# Nanobody variants against a STAS/SEC14 domain-containing protein

The target was a STAS/SEC14 domain-containing protein from Marixanthomonas.

Target sequence: MLSPEPILVELEFGTLEIHENCVISTINEGILFDKEERKKMYEVFEKYFEGKPFIYISNRKNDYTVNPTSYLQEDHFSNHLVGMAVLCYSQSSYDNALFEKQFYKRAFNVFYTVEACKLWAKEILHNKN

Starting nanobody, numbered sequentially along the chain: QVQLQESGGGLVQAGGSLRLSCAASGNIFSIFNRGWYRQAPGKEREFVAGIVEDIAPYADSVKGRFTISRDNAKNTVYLQMNSLKPEDTAVYYCAAVERGRNSAYWGQGTQVTVSS

Here is the predicted structure of the unmutated complex.
């Protein structure tokens, strides 16, 4: 009895969808995503991706704010996060993600479809091999 | 609603300086961060400088020449542009993000023209 469905992890501020080589977040409306939220999310990453390279996909479906200074703390987490993709639904959100990019030290790209996010994730993970 | 008004653009010779201002009005307490972008003719809008708390990233092309600063009492963000080059010619836009939102709001832009 096997389930092909991804693992869903509920946090107080959003939901994480765990896949083999990536994790997709959907953060709740109105959240200010800061250092404490990132720490809790990264603890989940460590649990599910121990020593395996993966890509984080931030699904910006809901309207919430990332404090991009929280990206500066990523070196404190012992996981194999190779980079992140931001899934946006408007040009204004896309432009804001490019502002966030300025604080992120790993690979970072912004896309309008989940298919583009997943394709990019596959390419980046393949090239790391 | 938040309104952003850029000012301080103009014509300047290469090597010169300009200071741009971005004054915010309206629902200013909702503003989380601000930044500067620019768009040259025939090119896409690109990031120039931003400020969140006390951290201010810059585009590589302007590092060491441009400085962003903030005056909270005046609800104004500044971009000091030194050692200007013709390549800096563009419309400069101020942008802000409100708390609880993931979209940027834009001012109308101010033209900077650097002659050789």
């Amino acid at each position: 009895m096997l389930s092909p469905e991804p693992i869903l992890v509920e946090l107080e501020f959003g939901t994480l969808e765990i896949h083999e080589n990536c994790v997709i977040s959907t953060i709740n409306e109105g959240i200010l995503f800061d250092k404490e939220e990132r720490k809790k999310m990264y603890e989940v990453f460590e649990k599910y991706f121990e020593g395996k390279p993966f890509i984080y996909i931030s699904n910006r479906k809901n309207d919430y704010t990332v404090n991009p200074t929280s990206y500066l703390q990523e070196d404190h987490f012992s996981n194999h996060l190779v980079g992140m993709a931001v899934l946006c639904y408007s040009q204004s959100s896309y432009d804001n993600a490019l502002f966030e990019k300025q604080f992120y030290k790993r690979a970072f790209n912004v896309f309008y479809t989940v298919e583009a996010c997943k394709l990019w994730a596959k390419e980046i993970l393949h090239n790391k091999n | 609603q938040v309104q952003l008004q850029e000012s301080g653009g103009g014509l300047v010779q290469a090597g010169g300086s300009l200071r741009l201002s971005c004054a915010a009005s309206g629902n200013i307490f909702s503003i989380f961060n601000r930044g500067w972008y620019r768009q040259a003719p025939g090119k896409e809008r690109e990031f120039v400088a931003g400020i969140v708390e006390d951290i201010a990233p810059y585009a590589d092309s302007v590092k060491g020449r441009f400085t962003i600063s903030r005056d909270n009492a005046k609800n104004t963000v500044y971009l000091q542009m030194n050692s200007l080059k013709p390549e800096d010619t563009a419309v400069y836009y101020c942008a802000a993000v409100e708390r609880g939102r993931n979209s940027a709001y834009w001012g109308q832009g101010t033209q900077v023209t650097v002659s050789s």

All structures and binding effects described here were computational predictions, not experimental measurements.

## CDR3 and CDR2 at the target's helices and loop

The first variant carried Ala104→Leu in CDR3, where the alanine made a backbone hydrogen bond with the target's Ser92. The change was expected to help binding, and this became the working design. Leucine kept that bond and packed against the target's Asp95 and Asn96, although the binder's Val97 lost its packing on Asn96. The longer side chain probably covered helix surface that alanine could not reach.

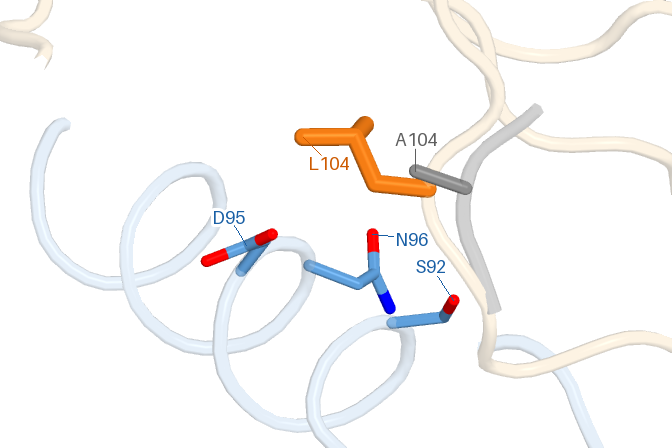
Ala104→Leu beside the target's Ser92, Asp95 and Asn96, with the old side chain in gray, the new one in orange and target residues in blue. The close-ups each come from a single predicted structure, whose polar contacts are dashed; only those that persist from model to model count as bonds in the text.

Pro57→Ser/Leu104→Val altered that leucine and a CDR2 proline resting on the target's Gln102 and Phe103. The pair was expected to hurt. Valine retained leucine's partners, but serine touched only Phe103, which the binder's Val52 and Ile55 no longer packed against. Looser CDR2 packing was a plausible cause, though neither change was tested alone.

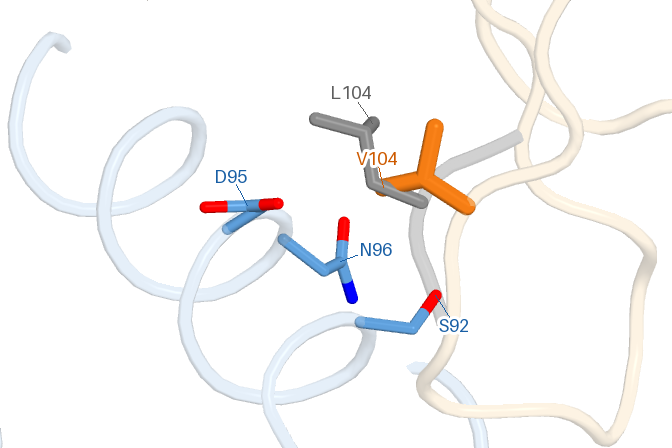
Leu104→Val with the target's Ser92, Asp95 and Asn96.

Arg101→Lys replaced a CDR3 arginine that packed and formed a salt bridge with the target's Asp63, while its backbone bonded to Thr65. No real difference was expected, and Leu104 remained the only change carried forward. Lysine kept the packing and backbone bond without the salt bridge, suggesting that the charge pair contributed little here.

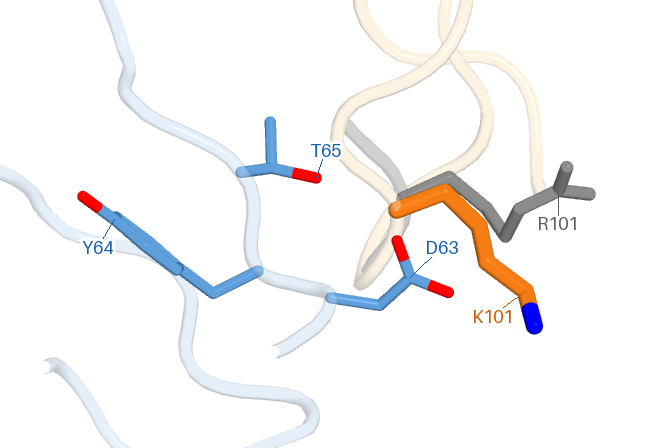
Arg101→Lys with the target's Asp63, Tyr64 and Thr65.

Next came Glu53→Tyr/Asn102→Phe. In CDR2, Glu53 hydrogen-bonded to the target's Asn67 and touched Thr69, but lay near the like-charged Asp34. In CDR3, Asn102 bonded to the backbone of the target's Arg60 and Asn62, and through its own backbone to Asp63, Ser93 and Asn96. Together the changes were expected to hurt. Tyrosine merely packed on Asn67, while phenylalanine lay against the target's Arg60, Asp63, Tyr64, Val66 and Ser93, with a backbone bond only to Ser93. The added packing and relief of charge repulsion apparently did not repay the lost hydrogen bonds.

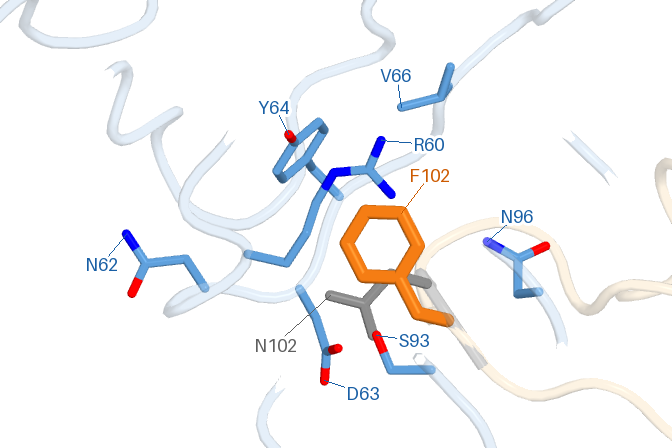
Asn102→Phe among the target's Arg60, Asn62, Asp63, Tyr64, Val66, Ser93 and Asn96.

Ala56→Thr/Arg101→Lys/Ser103→Ala combined the earlier lysine with changes to a CDR2 alanine lacking steady contacts and a CDR3 serine packed on the target's Ser92. This variant was expected neither to help nor to hurt and was set aside. Thr56 found no partner, and Ala103 packed as serine had, so the hydroxyl seemed dispensable. Lys101 held only its backbone bond to the target's Thr65.

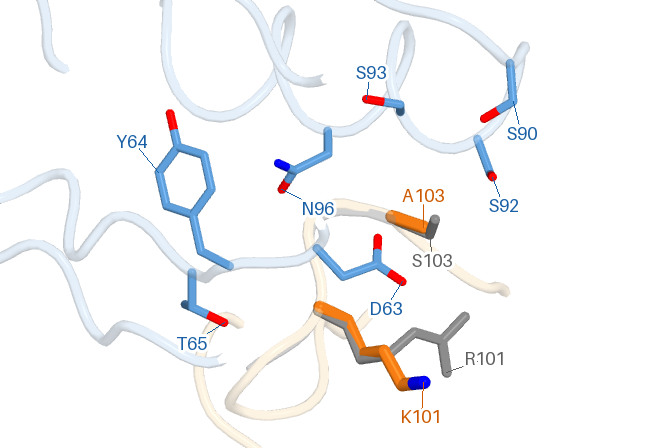
Arg101→Lys/Ser103→Ala near the target's Asp63, Thr65, Ser92 and Ser93.

Val97→Thr placed a hydroxyl on a CDR3 residue that only grazed the target's Thr65 and Asn96. Binding was expected to stay about the same, so valine remained. Threonine hydrogen-bonded to Asn96, and the binder's Asn33 gained a bond to the target's Val66 backbone. These bonds may simply have replaced ones otherwise made with water.

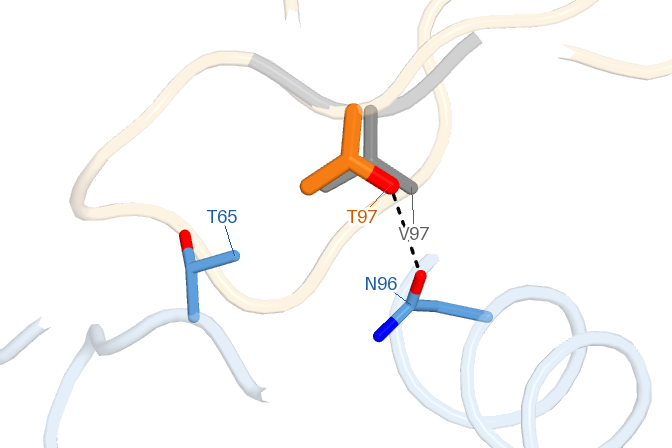
Val97→Thr with the target's Thr65 and Asn96.

Val52→Thr/Arg101→Gln changed the salt-bridging arginine and a CDR2 valine packed against the target's Pro68, Thr69, Phe99 and Phe103. The expected effect was negligible, and the working design stood. Threonine, similar in shape to valine, kept all those partners except Phe99. Glutamine retained only the backbone bond to the target's Thr65, again suggesting that position 101 could do without a charge.

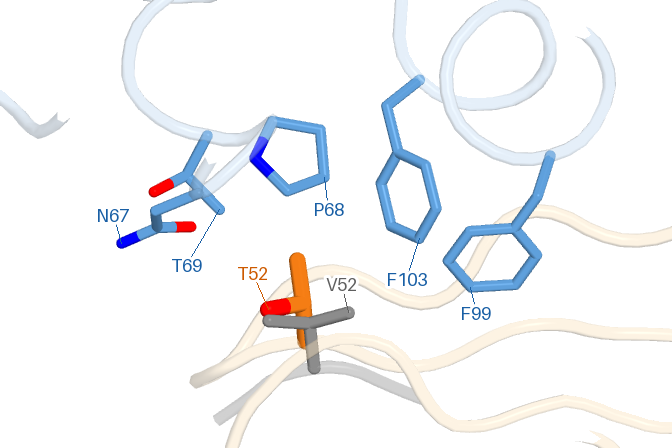
Val52→Thr with the target's Asn67, Pro68, Thr69, Phe99 and Phe103.

## CDR1 and CDR3 around the target's Asn96 and Phe99

In Gly35→Ser/Val97→Leu/Arg101→Ile, the CDR1 glycine had scarcely reached the target's Phe99, the valine had brushed Thr65 and Asn96, and the arginine had paired with Asp63. The combination was expected to help and became the working design. Ser35 packed on Phe99, Leu97 on Asn96 and Ile101 on Asp63. The binder's Tyr37 and Pro57 also gained contacts with the target's Asp95 and Phe99, respectively, while Val52 and Ile55 drew away from Thr69 and Leu72. Closer packing along the Asp95–Phe99 helix was a likely reason, but no single change could be credited.

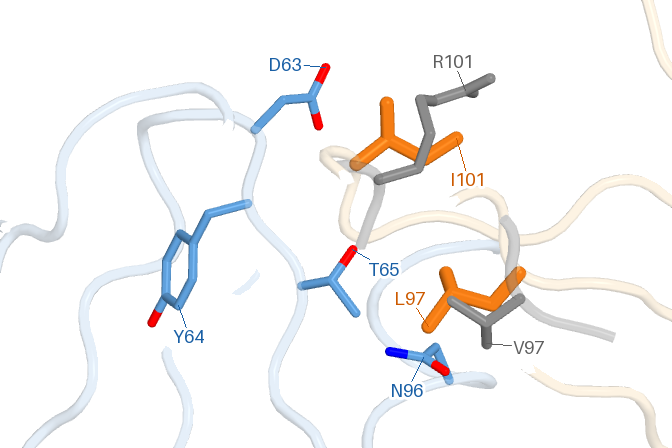
Val97→Leu/Arg101→Ile with the target's Asp63, Tyr64, Thr65 and Asn96.

Arg34→Pro changed a CDR1 residue in only marginal contact with the target's Phe99. It was expected to hurt badly, and no reliable binding arrangement emerged. So slight a contact could not explain this. Proline lacks a backbone amide hydrogen and restricts the chain, so it may have distorted the strand supporting CDR1.

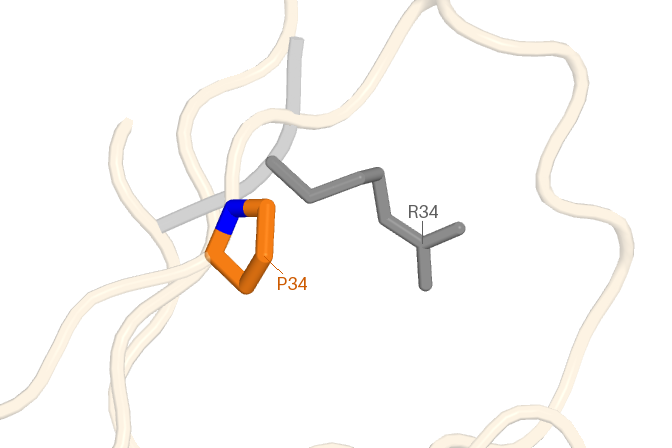
Arg34→Pro, with no target residue near enough to be drawn.

Ile28→Thr/Asn33→Ala involved a CDR1 isoleucine with no lasting target contact and an asparagine lying on the target's Phe99. Little change was expected, and neither was kept. Thr28 stayed clear of the target, and alanine still reached Phe99, although the binder's Ser35 no longer did. The amide at position 33 therefore appeared unnecessary.

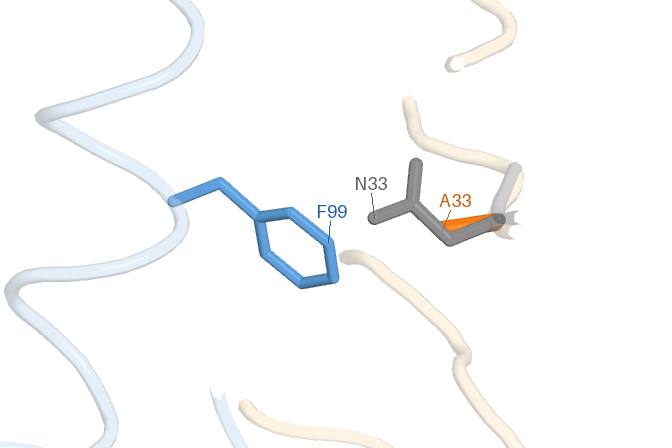
Asn33→Ala beside the target's Phe99.

## The CDR loops around the target's Leu32 and Thr65

Pro57→Leu/Gly100→Tyr replaced the proline lying across the target's Phe99, Gln102 and Phe103, and a CDR3 glycine whose backbone bonded to Thr65. This pairing was expected to hurt. Tyrosine kept the bond and reached the target's Gly30, Ile31 and Leu32. However, the binder's residues 57 and 35 lost Phe99, Ile101 lost Asp63, and Leu104 lost its bond to Ser92. Replacing either proline or glycine can reshape a loop, and either could have unsettled the fit.

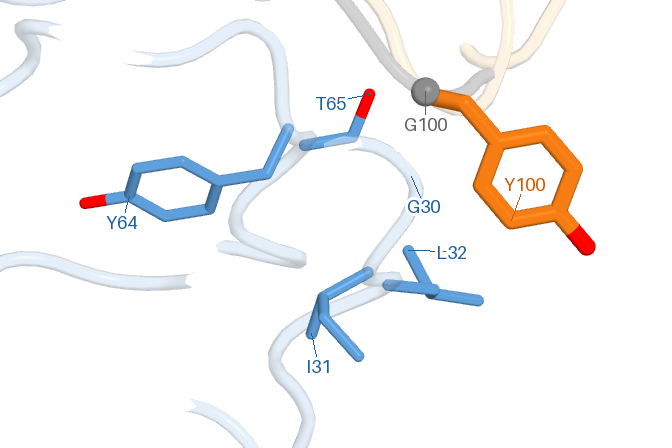
Gly100→Tyr with the target's Gly30, Ile31, Leu32, Tyr64 and Thr65.

With Glu98→Leu, the residue changed was one that engaged the target's Thr65 only through its backbone. The change was expected to be neutral and was not adopted. Leucine made the same bond, so the side chain probably mattered little.

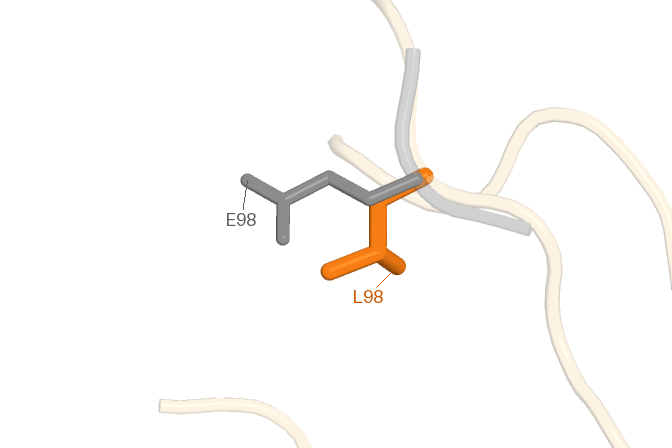
Glu98→Leu, with no target residue close enough to be shown.

Phe32→His/Leu104→Tyr altered a CDR1 ring packed against the target's Leu32, Thr65 and Asn67, and the leucine lying on Asp95 and Asn96. No net help or harm was expected, leaving the working design unchanged. Histidine made no steady contact, whereas tyrosine kept leucine's contacts and added packing on the target's Ser92. A gain at one site may have offset a loss at the other.

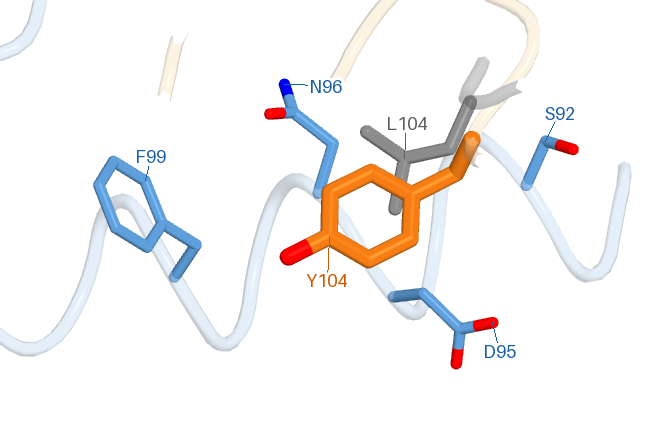
Leu104→Tyr with the target's Ser92, Asp95, Asn96 and Phe99.

Ile101→Lys/Ser103→Ala changed residues packed on the target's Asp63 and on its Ser92 and Ser93, respectively. The pair was expected to help and was taken into the working design. Lysine formed a salt bridge with Asp63, and alanine preserved serine's packing. The binder's Asn102 gained hydrogen bonds to the target's Ser93 and Asn96, and framework Arg45 formed a salt bridge with Asp95. The same residues had brought no benefit alongside Thr56 in an earlier design, so the gain probably depended on the surrounding sequence.

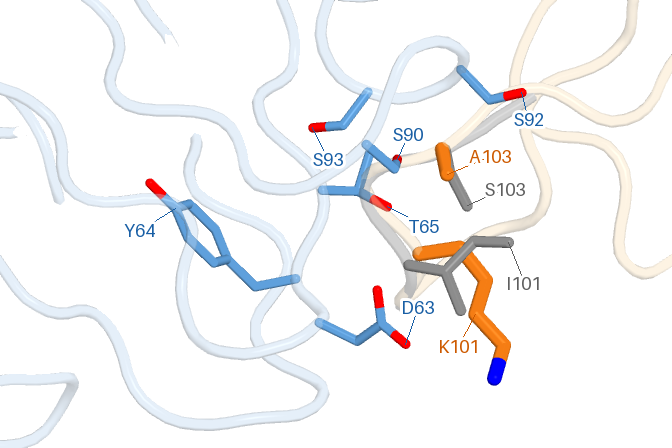
Ile101→Lys/Ser103→Ala near the target's Asp63, Thr65, Ser92 and Ser93.

Phe32→Gly removed the ring that lay against the target's Leu32, Thr65 and Asn67. This was expected to hurt severely. Glycine had no stable contact, and in CDR3, Asn102 lost its bonds to the target's Ser93 and Asn96. Histidine had also lost the ring's contacts, in a variant with no net penalty, so either Tyr104 had compensated there or glycine additionally left the loops too flexible.

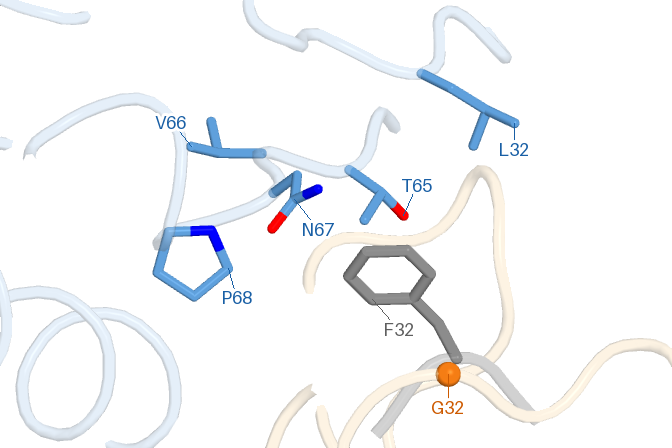
Phe32→Gly with the target's Leu32, Thr65, Val66, Asn67 and Pro68.

## What the predictions favored

The best design carried Gly35→Ser/Val97→Leu/Arg101→Lys/Ser103→Ala/Ala104→Leu. It had a confidently modelled interface and was predicted to bind far better than the starting nanobody.

Final sequence: QVQLQESGGGLVQAGGSLRLSCAASGNIFSIFNRSWYRQAPGKEREFVAGIVEDIAPYADSVKGRFTISRDNAKNTVYLQMNSLKPEDTAVYYCAALERGKNALYWGQGTQVTVSS

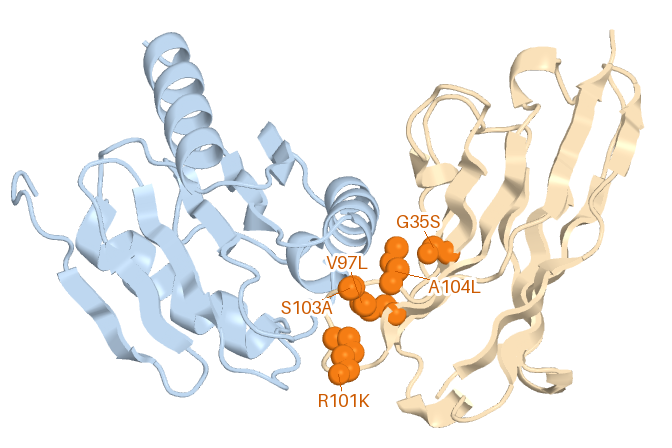
The final complex, with the target in pale blue, the binder in pale orange and side chains that differ from the start as orange spheres.

The predictions favored a CDR3 that bonded to the target's Asp63–Thr65 loop through the backbone of residues 98 and 100–102, with polar Asn102 bridging to Ser93 and Asn96. Position 101 tolerated varied side chains, with lysine facing Asp63 in the best design.

Along the target's Ser92–Phe103 helix, they favored a side chain larger than alanine at binder position 104, with leucine the best supported. Leu97, small residues at 35 and 103, and framework Tyr37, Arg45 and Trp106 accompanied it. The binder's Phe47, Val52, Ile55 and Pro57 supplied nonpolar cover for the target's Phe99 and Phe103, while Phe32 provided a ring against Leu32, Thr65 and Asn67.

The clearest changes to avoid were proline at binder position 34 and glycine at 32. Replacing Pro57 or putting aromatic rings at 53, 100 or 102 was also disfavored, though only in combined changes.